User: The target is a bacterial MutT-like protein, and the binder is a 63-residue minibinder.
Target sequence, possibly one domain of the full protein: MPPFRLSAGILLYRRRRGTLQVFLVHPGGPFWAARDLGAWQIPKGAVEPGEQPPEAARREFREELGSEAEGPLEPLGRIRQSGGKWVEAYALAGDLDPAGIVSNQSEMEWPPRSGKTIFIPEVDRADWFTIDTARAKMLASQRPLLDRLERLAGA
Starting binder sequence: MKKLTPREFVEEAFKFFKKRGKLDDNFEVLREVVLSQFYKYMGVGYDEEEIKKIIKEVWEEFQ
The structures and the outcomes here are all computed; nothing has been measured at the bench. Characterise the effect of Arg20Met + Lys22Asn on binding to the target. Position 20 is near the end of the binder's first helix, and 22 is in the loop after it.

Advisor: Binding is predicted to improve, and both substitutions carry forward. Arg20 had paired its charge with the target's Glu122, hydrogen-bonded through its side chain to the backbone of Pro121, and lain against Ile120. Met20 gives up the charge pair and rests on Ser106 and Glu122. Asn22 keeps Lys22's contacts with the target's Pro27 and Trp32 and adds a hydrogen bond to Trp32. That new bond may help offset what Arg20 gave up, but the two changes came together, so neither can be credited alone.

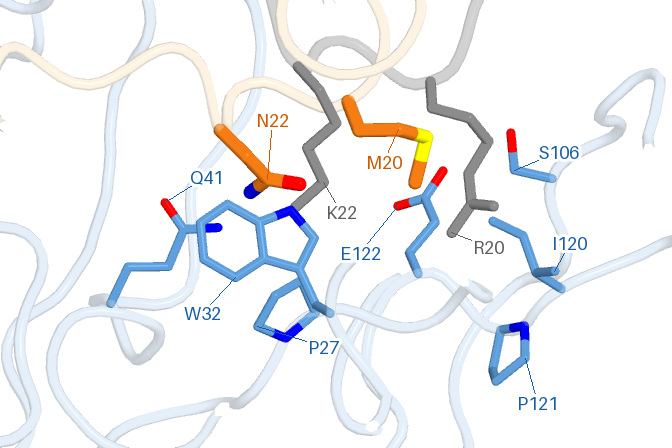
Arg20Met + Lys22Asn, with the old side chains in gray, the new ones in orange and target residues in blue, including Trp32, Ser106, Ile120 and Glu122. Dashes in these pictures mark polar contacts in a single prediction; the text follows the consensus of the predictions, so the two can differ.

User: Good or bad for binding: Met20Leu + Gln63Lys? Residue 63 is the binder's last.

Advisor: Bad, by prediction, so the running best stays as it is. Met20 had touched the target's Ser106 and Glu122; Leu20 reaches only Glu122. Gln63 had hydrogen-bonded to Ser82, while Lys63 makes no lasting contact. Asn26, which was not changed, also loses its contact with Ala140. Leu is as greasy as Met but shorter and branched, which may explain the lost reach at position 20. The share owed to each substitution remains unknown.

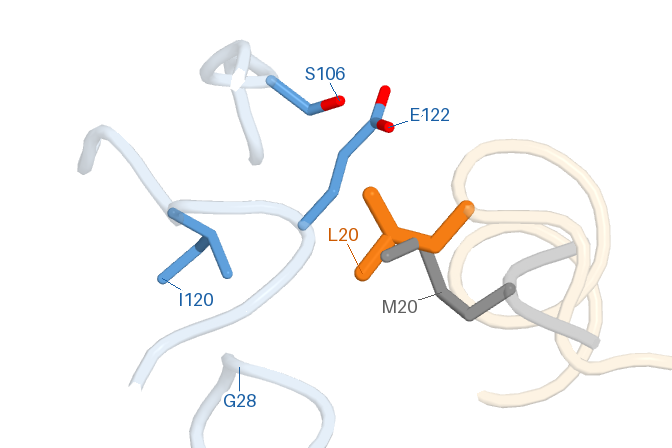
Met20Leu, shown with the target's Gly28, Ser106, Ile120 and Glu122.

User: Would you kindly tell me whether the Asp25Glu + Leu30Trp variant is a gain or a loss for binding, in your view? Asp25 is in the loop between the first two helices, and Leu30 is in the second helix.

Advisor: Seemingly a loss, and a large one in the predictions. In the running best, Asp25 hydrogen-bonds to the target's Ser82 through both its backbone and its side chain, and Leu30 lies against Trp32. For this variant the model gives no placement that can be trusted, so its contacts can't be read. Trp is much bulkier than Leu and may not fit at position 30, but that is a guess, and Asp25Glu could be to blame as well. Neither substitution is kept.

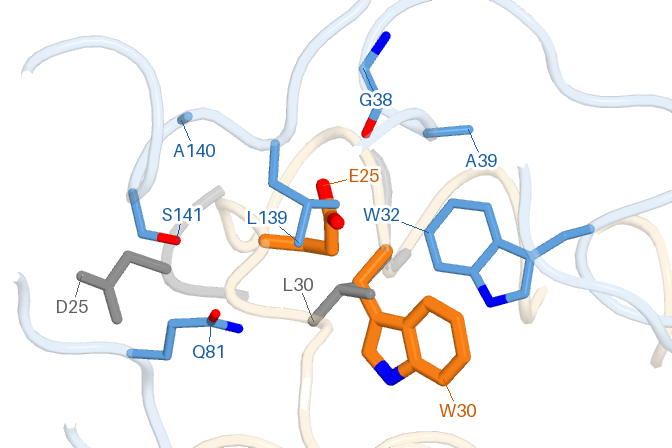
Asp25Glu + Leu30Trp, with the variant laid onto the earlier design's pose, near the target's Trp32, Ala39, Leu139 and Ala140.

User: Does Asp25Phe improve binding, or is it a liability?

Advisor: It improves binding, according to the predictions, and Phe25 is carried forward. The hydrogen bonds from Asp25 to the target's Ser82 are gone. In their place, Phe25 lies against Pro27, Trp32, Ala39 and Leu139. Nearby, the binder's Asp24 now forms a salt bridge with the target's Lys44, although Gly21 loses its backbone hydrogen bond to that same lysine. The likely reason for the gain is that a large aromatic ring suits this mostly nonpolar set of neighbours better than a small charged group.

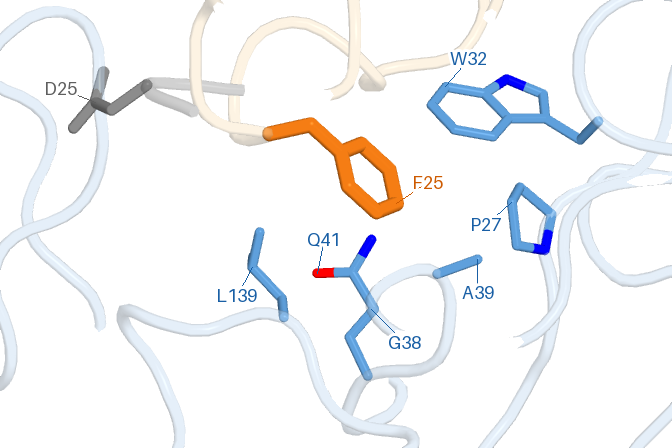
Asp25Phe, with the old binder laid onto the new pose, beside the target's Pro27, Trp32, Ala39 and Leu139.

User: Where does the Glu32Asp variant land relative to the running best? This residue is in the second helix.

Advisor: On par, as predicted. Glu32 forms a salt bridge with the target's Arg35, and Asp32 forms one too. Asp carries the same negative charge on a side chain one carbon shorter, and that seems to be enough here. With nothing gained, the running best keeps Glu32.

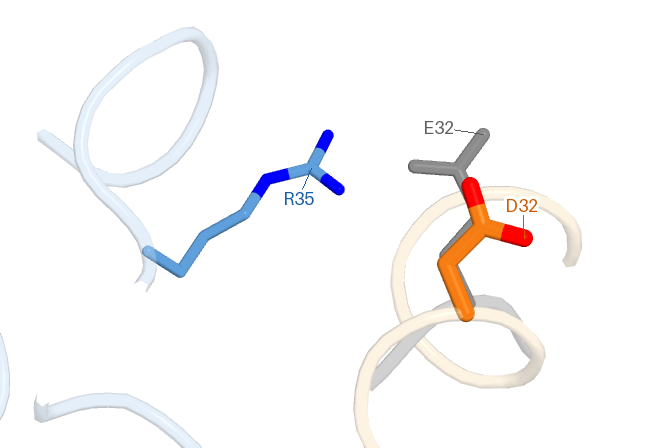
Glu32Asp, facing the target's Arg35.

User: Characterise the effect of Phe16Asn on binding to the target. Phe16 is in the first helix.

Advisor: Binding is predicted to suffer badly. Phe16 sits among the target's Pro30, Phe31, Met108 and Ile120, and Asn16 keeps only Met108. The hydrogen bond between the binder's Asn22 and the target's Trp32 disappears too. A small polar side chain probably can't fill a greasy site that an aromatic ring had occupied. Phe16 stays.

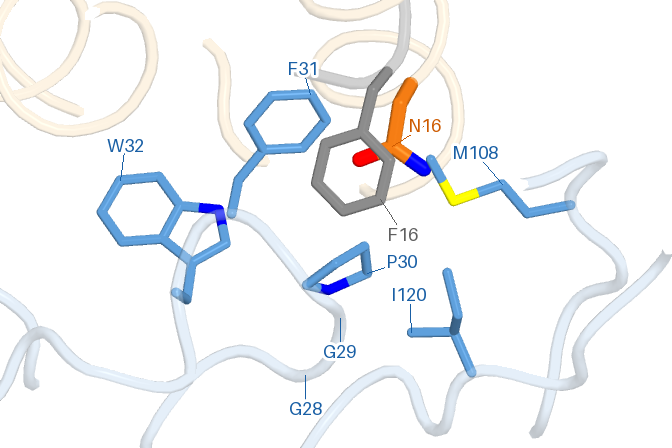
Phe16Asn, among the target's Pro30, Phe31, Met108 and Ile120.

User: Good or bad for binding: Glu32Phe + Val34Ala? Both positions are in the second helix.

Advisor: Bad, on the computed ranking, and the running best is unchanged. Glu32's salt bridge with the target's Arg35 is lost, and Phe32 only grazes that arginine. Val34 had little contact with Phe31 to begin with, and Ala34 has just as little. The missing charge pair is the clearest difference and so a plausible cause, though the paired design of the round leaves some doubt.

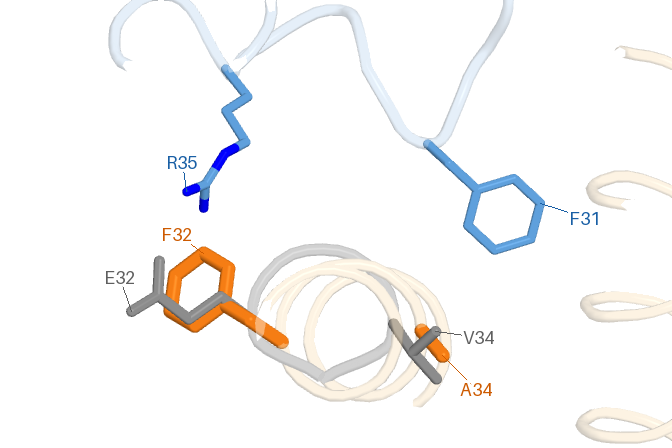
Glu32Phe + Val34Ala, near the target's Phe31 and Arg35.

User: Would you kindly tell me whether the Gln37Glu variant is a gain or a loss for binding, in your view? Residue 37 is further along the second helix.

Advisor: Seemingly a gain, in the model's estimate, and Glu37 joins the running best. Gln37 had touched the target's Pro30 and Phe31, and its side chain had hydrogen-bonded to the backbone of Pro30. Glu37 keeps only the contact with Phe31. Elsewhere, the side chain of the binder's Tyr41 picks up a hydrogen bond to the backbone of Pro112. On balance, the direct contacts at position 37 shrink, so they don't explain the improvement.

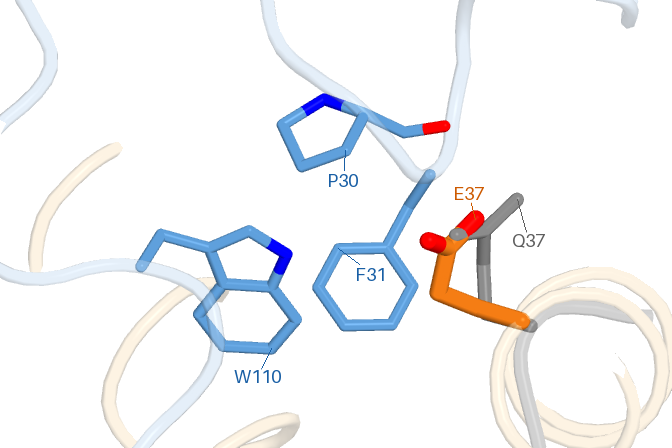
Gln37Glu, near the target's Pro30, Phe31 and Trp110.

User: Does Leu23Ile + Glu37Asp improve binding, or is it a liability? Leu23 is in the loop after the first helix.

Advisor: It's a liability, and a heavy one in the predictions. Asp37 still lies against the target's Phe31. At position 23, a faint contact with Ser82 becomes a faint contact with Lys85. Tyr41 loses its hydrogen bond to the backbone of Pro112, yet other contacts appear, such as the binder's Trp59 against Gly83. These mixed changes don't account for so large a drop, and the round can't say which substitution causes it. Leu23 and Glu37 remain.

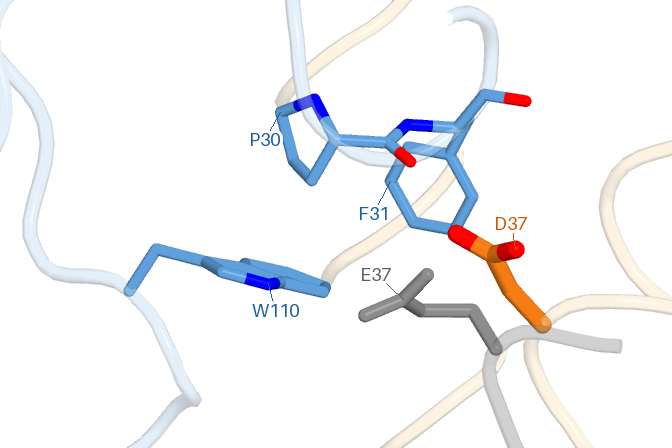
Glu37Asp, near the target's Pro30, Phe31 and Trp110.

User: Where does the Leu4Ile + Phe16Glu variant land relative to the running best? Leu4 is in the loop at the start of the binder.

Advisor: Far below it, by prediction. Ile4 keeps Leu4's contacts with the target's Pro112 and Arg113. Glu16 keeps only Met108 and loses Pro30, Phe31 and Ile120. Asn22's hydrogen bond to Trp32 goes as well. A charged side chain is probably a poor match for that greasy site, much as Asn16 appeared to be. Position 16 is therefore the likelier culprit, though Leu4Ile isn't cleared. Both original residues stay.

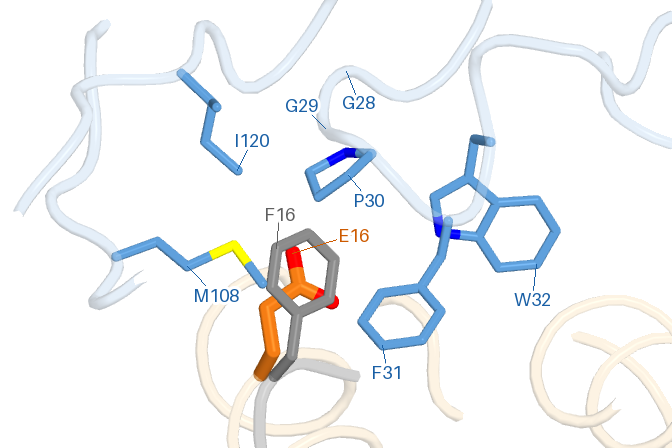
Phe16Glu, among the target's Pro30, Phe31, Met108 and Ile120.

User: Characterise the effect of Leu23Glu on binding to the target.

Advisor: Binding is predicted to suffer badly, even though a new salt bridge forms. Leu23 had only a slight contact with the target's Ser82, whereas Glu23 pairs with Lys85. Meanwhile, Tyr41 loses its hydrogen bond to the backbone of Pro112 and settles against Trp110. The contacts don't show why the cost is so high. The lesson is that an added charge pair doesn't guarantee a better prediction. Leu23 stays.

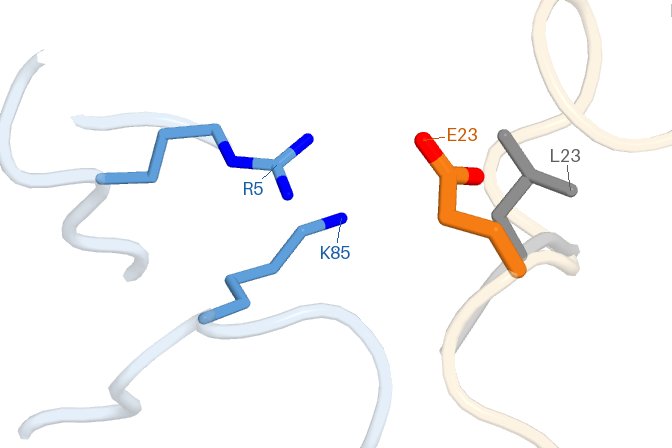
Leu23Glu, near the target's Arg5 and Lys85.

User: Good or bad for binding: Met20His + Glu37Lys?

Advisor: Bad, and by a wide margin in the predictions. Met20 now touches the target's Ser106, Met108, Ile120 and Glu122, while His20 keeps only Ile120. Lys37 actually gains contacts: its side chain hydrogen-bonds to the backbone of Pro30, and it lies against Pro30, Phe31 and Trp110. The loss at position 20 may matter more, since His is more polar and less flexible than Met, but the pair can't be untangled. Met20 and Glu37 are retained.

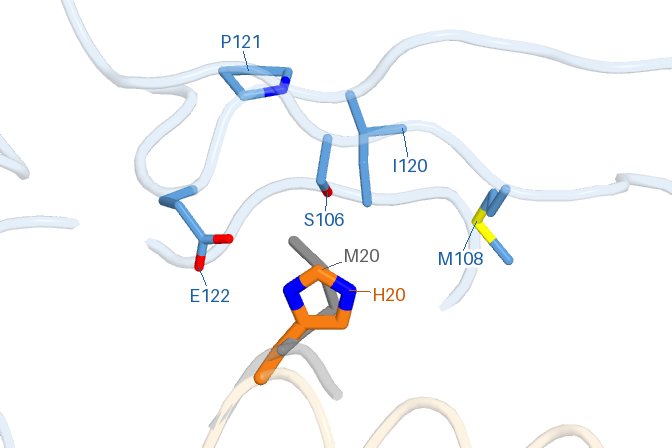
Met20His, near the target's Ser106, Met108, Ile120 and Glu122.

User: Would you kindly tell me whether the Val33Leu variant is a gain or a loss for binding, in your view? Val33 is in the second helix.

Advisor: Seemingly a loss, of ordinary size, in the model's ranking. Both Val33 and Leu33 lie against the target's Phe31, Trp32 and Arg35. The differences are elsewhere: the binder's Leu30 loses its contact with Trp32, and Tyr41 loses its hydrogen bond to the backbone of Pro112. The longer side chain may push its surroundings slightly out of place. Val33 stays.

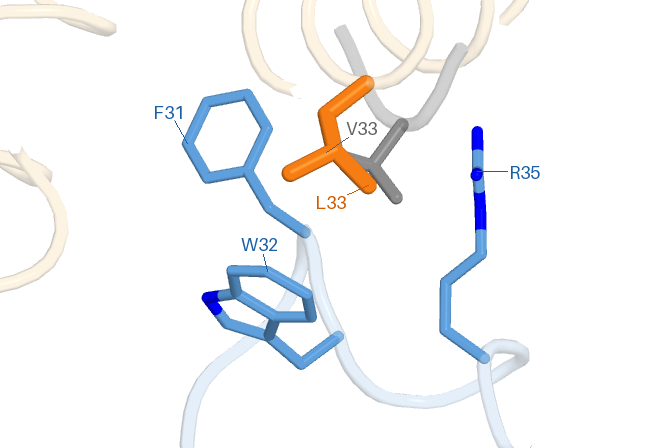
Val33Leu, against the target's Phe31, Trp32 and Arg35.

User: Does Asn26Asp improve binding, or is it a liability? Residue 26 is at the end of the loop before the second helix.

Advisor: It improves binding, the predictions suggest, and Asp26 is carried forward. Asn26 had only light contact with the target's Ser82 and Leu139. The side chain of Asp26 hydrogen-bonds to the backbone of Ala140 and to Ser141, and it also lies against Ala140. Next to it, Phe25 trades Ala39 for Gln41, and Asp24 gains a backbone hydrogen bond to Gln81. The new hydrogen bonds are a reasonable explanation, since a negatively charged group is a strong hydrogen-bonding partner.

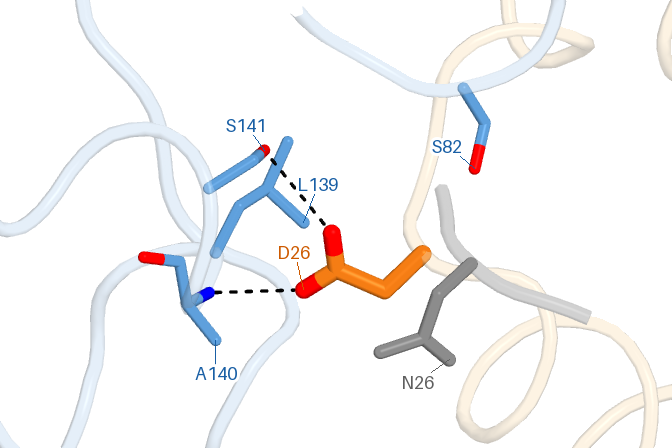
Asn26Asp, near the target's Ser82, Leu139, Ala140 and Ser141.

User: Where does the Phe16Thr variant land relative to the running best?

Advisor: Far below it, as computed. Thr16 still touches the target's Phe31 and Met108, but the contacts Phe16 made with Gly29, Pro30 and Ile120 are gone. Lys19 also lets go of Met108, while Phe9 gains a contact with Trp110. Thr is probably too small to fill the space, despite its methyl group. Phe16 stays.

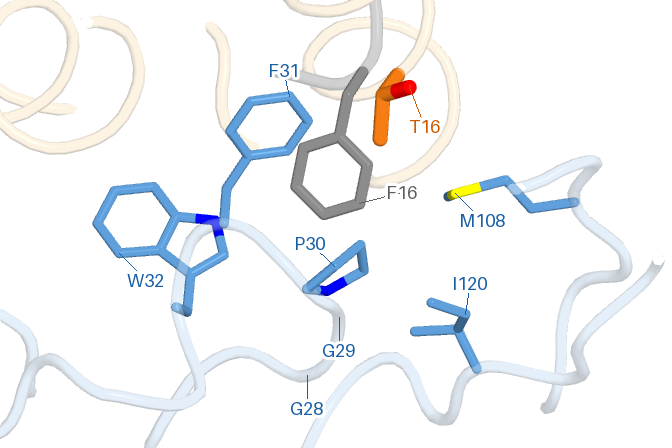
Phe16Thr, among the target's Gly29, Pro30, Phe31, Met108 and Ile120.

User: Characterise the effect of Met1Lys on binding to the target.

Advisor: Binding is predicted to be unaltered. Met1 lies against the target's Arg113 and Ser114, whereas Lys1 makes only a glancing contact with Arg113. Asp24 also loses its contact with Gln81. The loss of Met1's contacts evidently costs little in the predictions, perhaps because they contribute little. The running best keeps Met1.

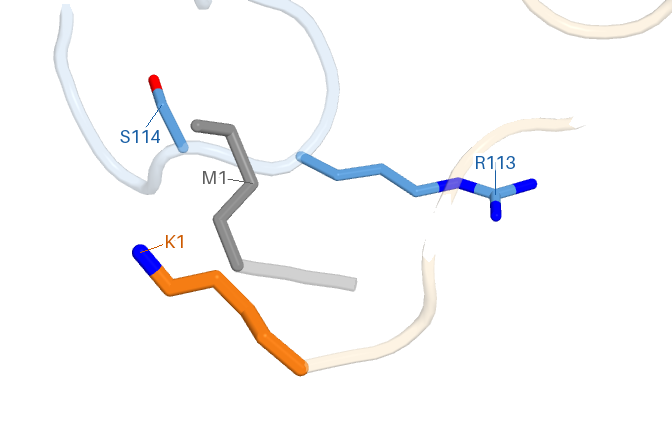
Met1Lys, with the old binder laid onto the new pose, near the target's Arg113 and Ser114.

User: Good or bad for binding: Phe27Trp + Trp59Tyr? Residue 27 opens the second helix, and 59 is in the third.

Advisor: Neither good nor bad, by prediction. Phe27 and Trp59 each have slight contact with the target's Ser82. Trp27 does the same, and Tyr59 adds a light touch on Gly83. Each change swaps one aromatic residue for another at the margin of the interface, which probably explains the small effect. Neither is adopted.

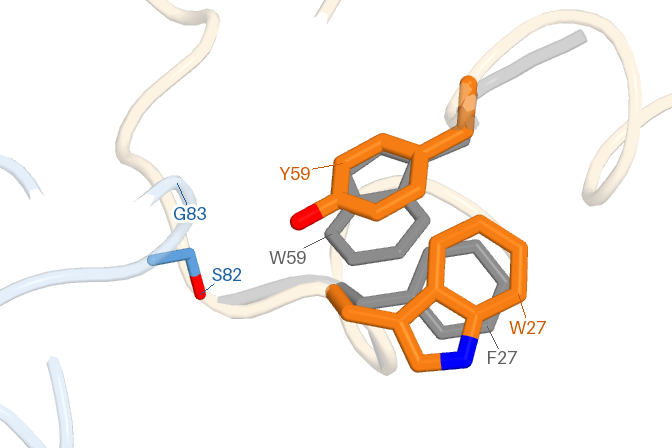
Phe27Trp + Trp59Tyr, near the target's Ser82 and Gly83.

User: Would you kindly tell me whether the Lys3Asn variant is a gain or a loss for binding, in your view? Lys3 is in the opening loop.

Advisor: Seemingly neither; the predictions call it a wash. Lys3 and Asn3 both come only marginally near the target's Arg113. Removing a positive charge there makes no visible difference, presumably because the side chain has so little to do with the target. Lys3 stays.

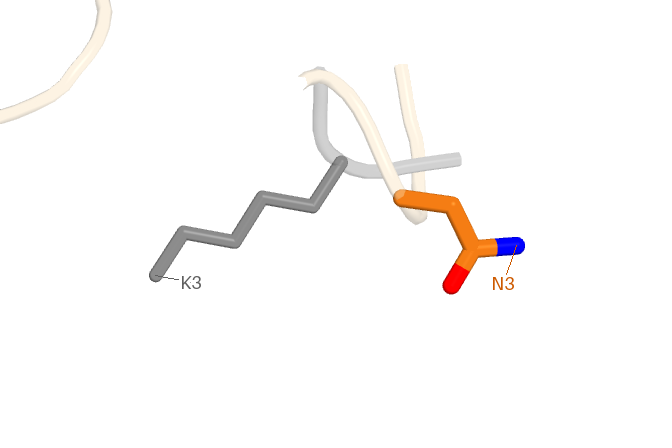
Lys3Asn, with the old binder laid onto the new pose and no target residue close enough to be drawn.

User: Does Leu4Lys + Asp24Glu improve binding, or is it a liability?

Advisor: It's a liability, and a large one by prediction. Leu4 touches the target's Pro112 and Arg113; Lys4 loses Pro112 and brings a positive charge close to Arg113's own. Glu24 keeps Asp24's salt bridge with Lys44 and the backbone hydrogen bond to Gln81, and gains a hydrogen bond to Ser7. However, it loses the backbone-to-backbone hydrogen bond with Ser82, and Asp26 no longer bonds to the backbone of Ala140. Charge repulsion at position 4 may contribute, but the blame can't be divided. Leu4 and Asp24 stay.

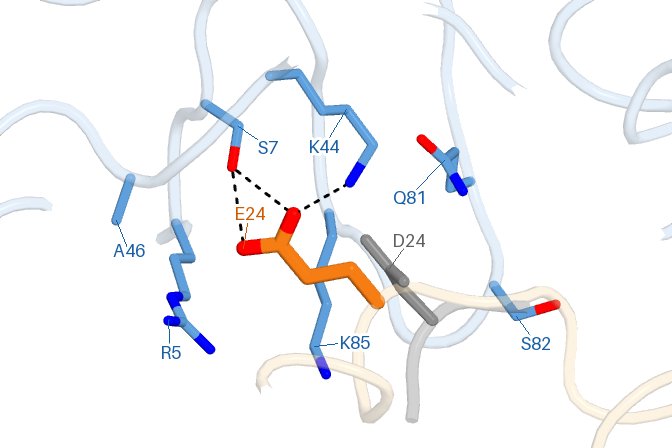
Asp24Glu, near the target's Ser7, Lys44, Gln81, Ser82 and Lys85.

User: Which design finishes on top, then?

Advisor: The one that came out of the Asn26Asp round. It carries Arg20Met, Lys22Asn, Asp25Phe, Asn26Asp and Gln37Glu, and it is predicted to be far better than the starting design.
Final binder sequence: MKKLTPREFVEEAFKFFKKMGNLDFDFEVLREVVLSEFYKYMGVGYDEEEIKKIIKEVWEEFQ

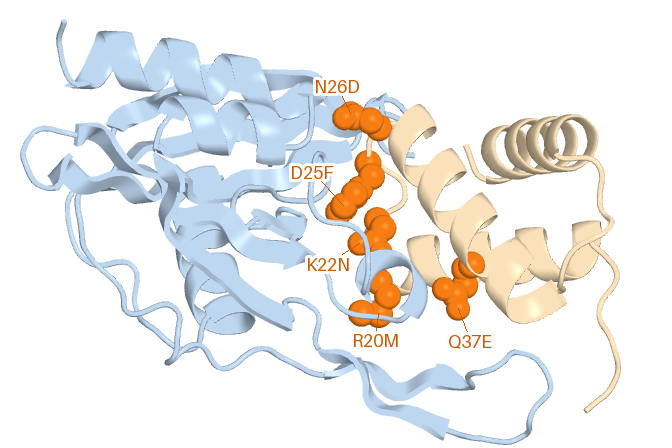
The whole final complex, with the target in pale blue, the binder in pale orange and the side chains that differ from the start as orange spheres.

User: What does this target want from a binder?

Advisor: Above all, the predictions favor a large aromatic side chain at position 16, set among the target's Pro30, Phe31, Met108 and Ile120. Asn and Thr each rank far worse there on their own, and Glu does so alongside another change. Position 25 also favors an aromatic: Phe beats Asp beside Pro27, Trp32 and Leu139.

Position 20 seems to suit the flexible, nonpolar Met, though Arg, Leu and His were each compared with it only in paired changes. Position 33 favors Val over the longer Leu. Position 23 favors Leu over Glu, for reasons the contacts leave unclear.

Acidic residues do well at certain points. Asp26 bonds with Ala140 and Ser141, and either Glu or Asp at 32 can pair with Arg35. Asp24 pairs with Lys44, and Glu8 with Arg113. Glu37 ranks above Gln37, but its contacts don't say why.

The main thing to avoid is a small or polar side chain in the greasy site around position 16. It also seems wise to avoid a positive charge at position 4, near Arg113, and a bulky Trp at position 30, though both of those warnings rest on paired changes. Positions 1 and 3 tolerate the substitutions tried, as does the aromatic pair at 27 and 59, so they offer the most freedom for other needs.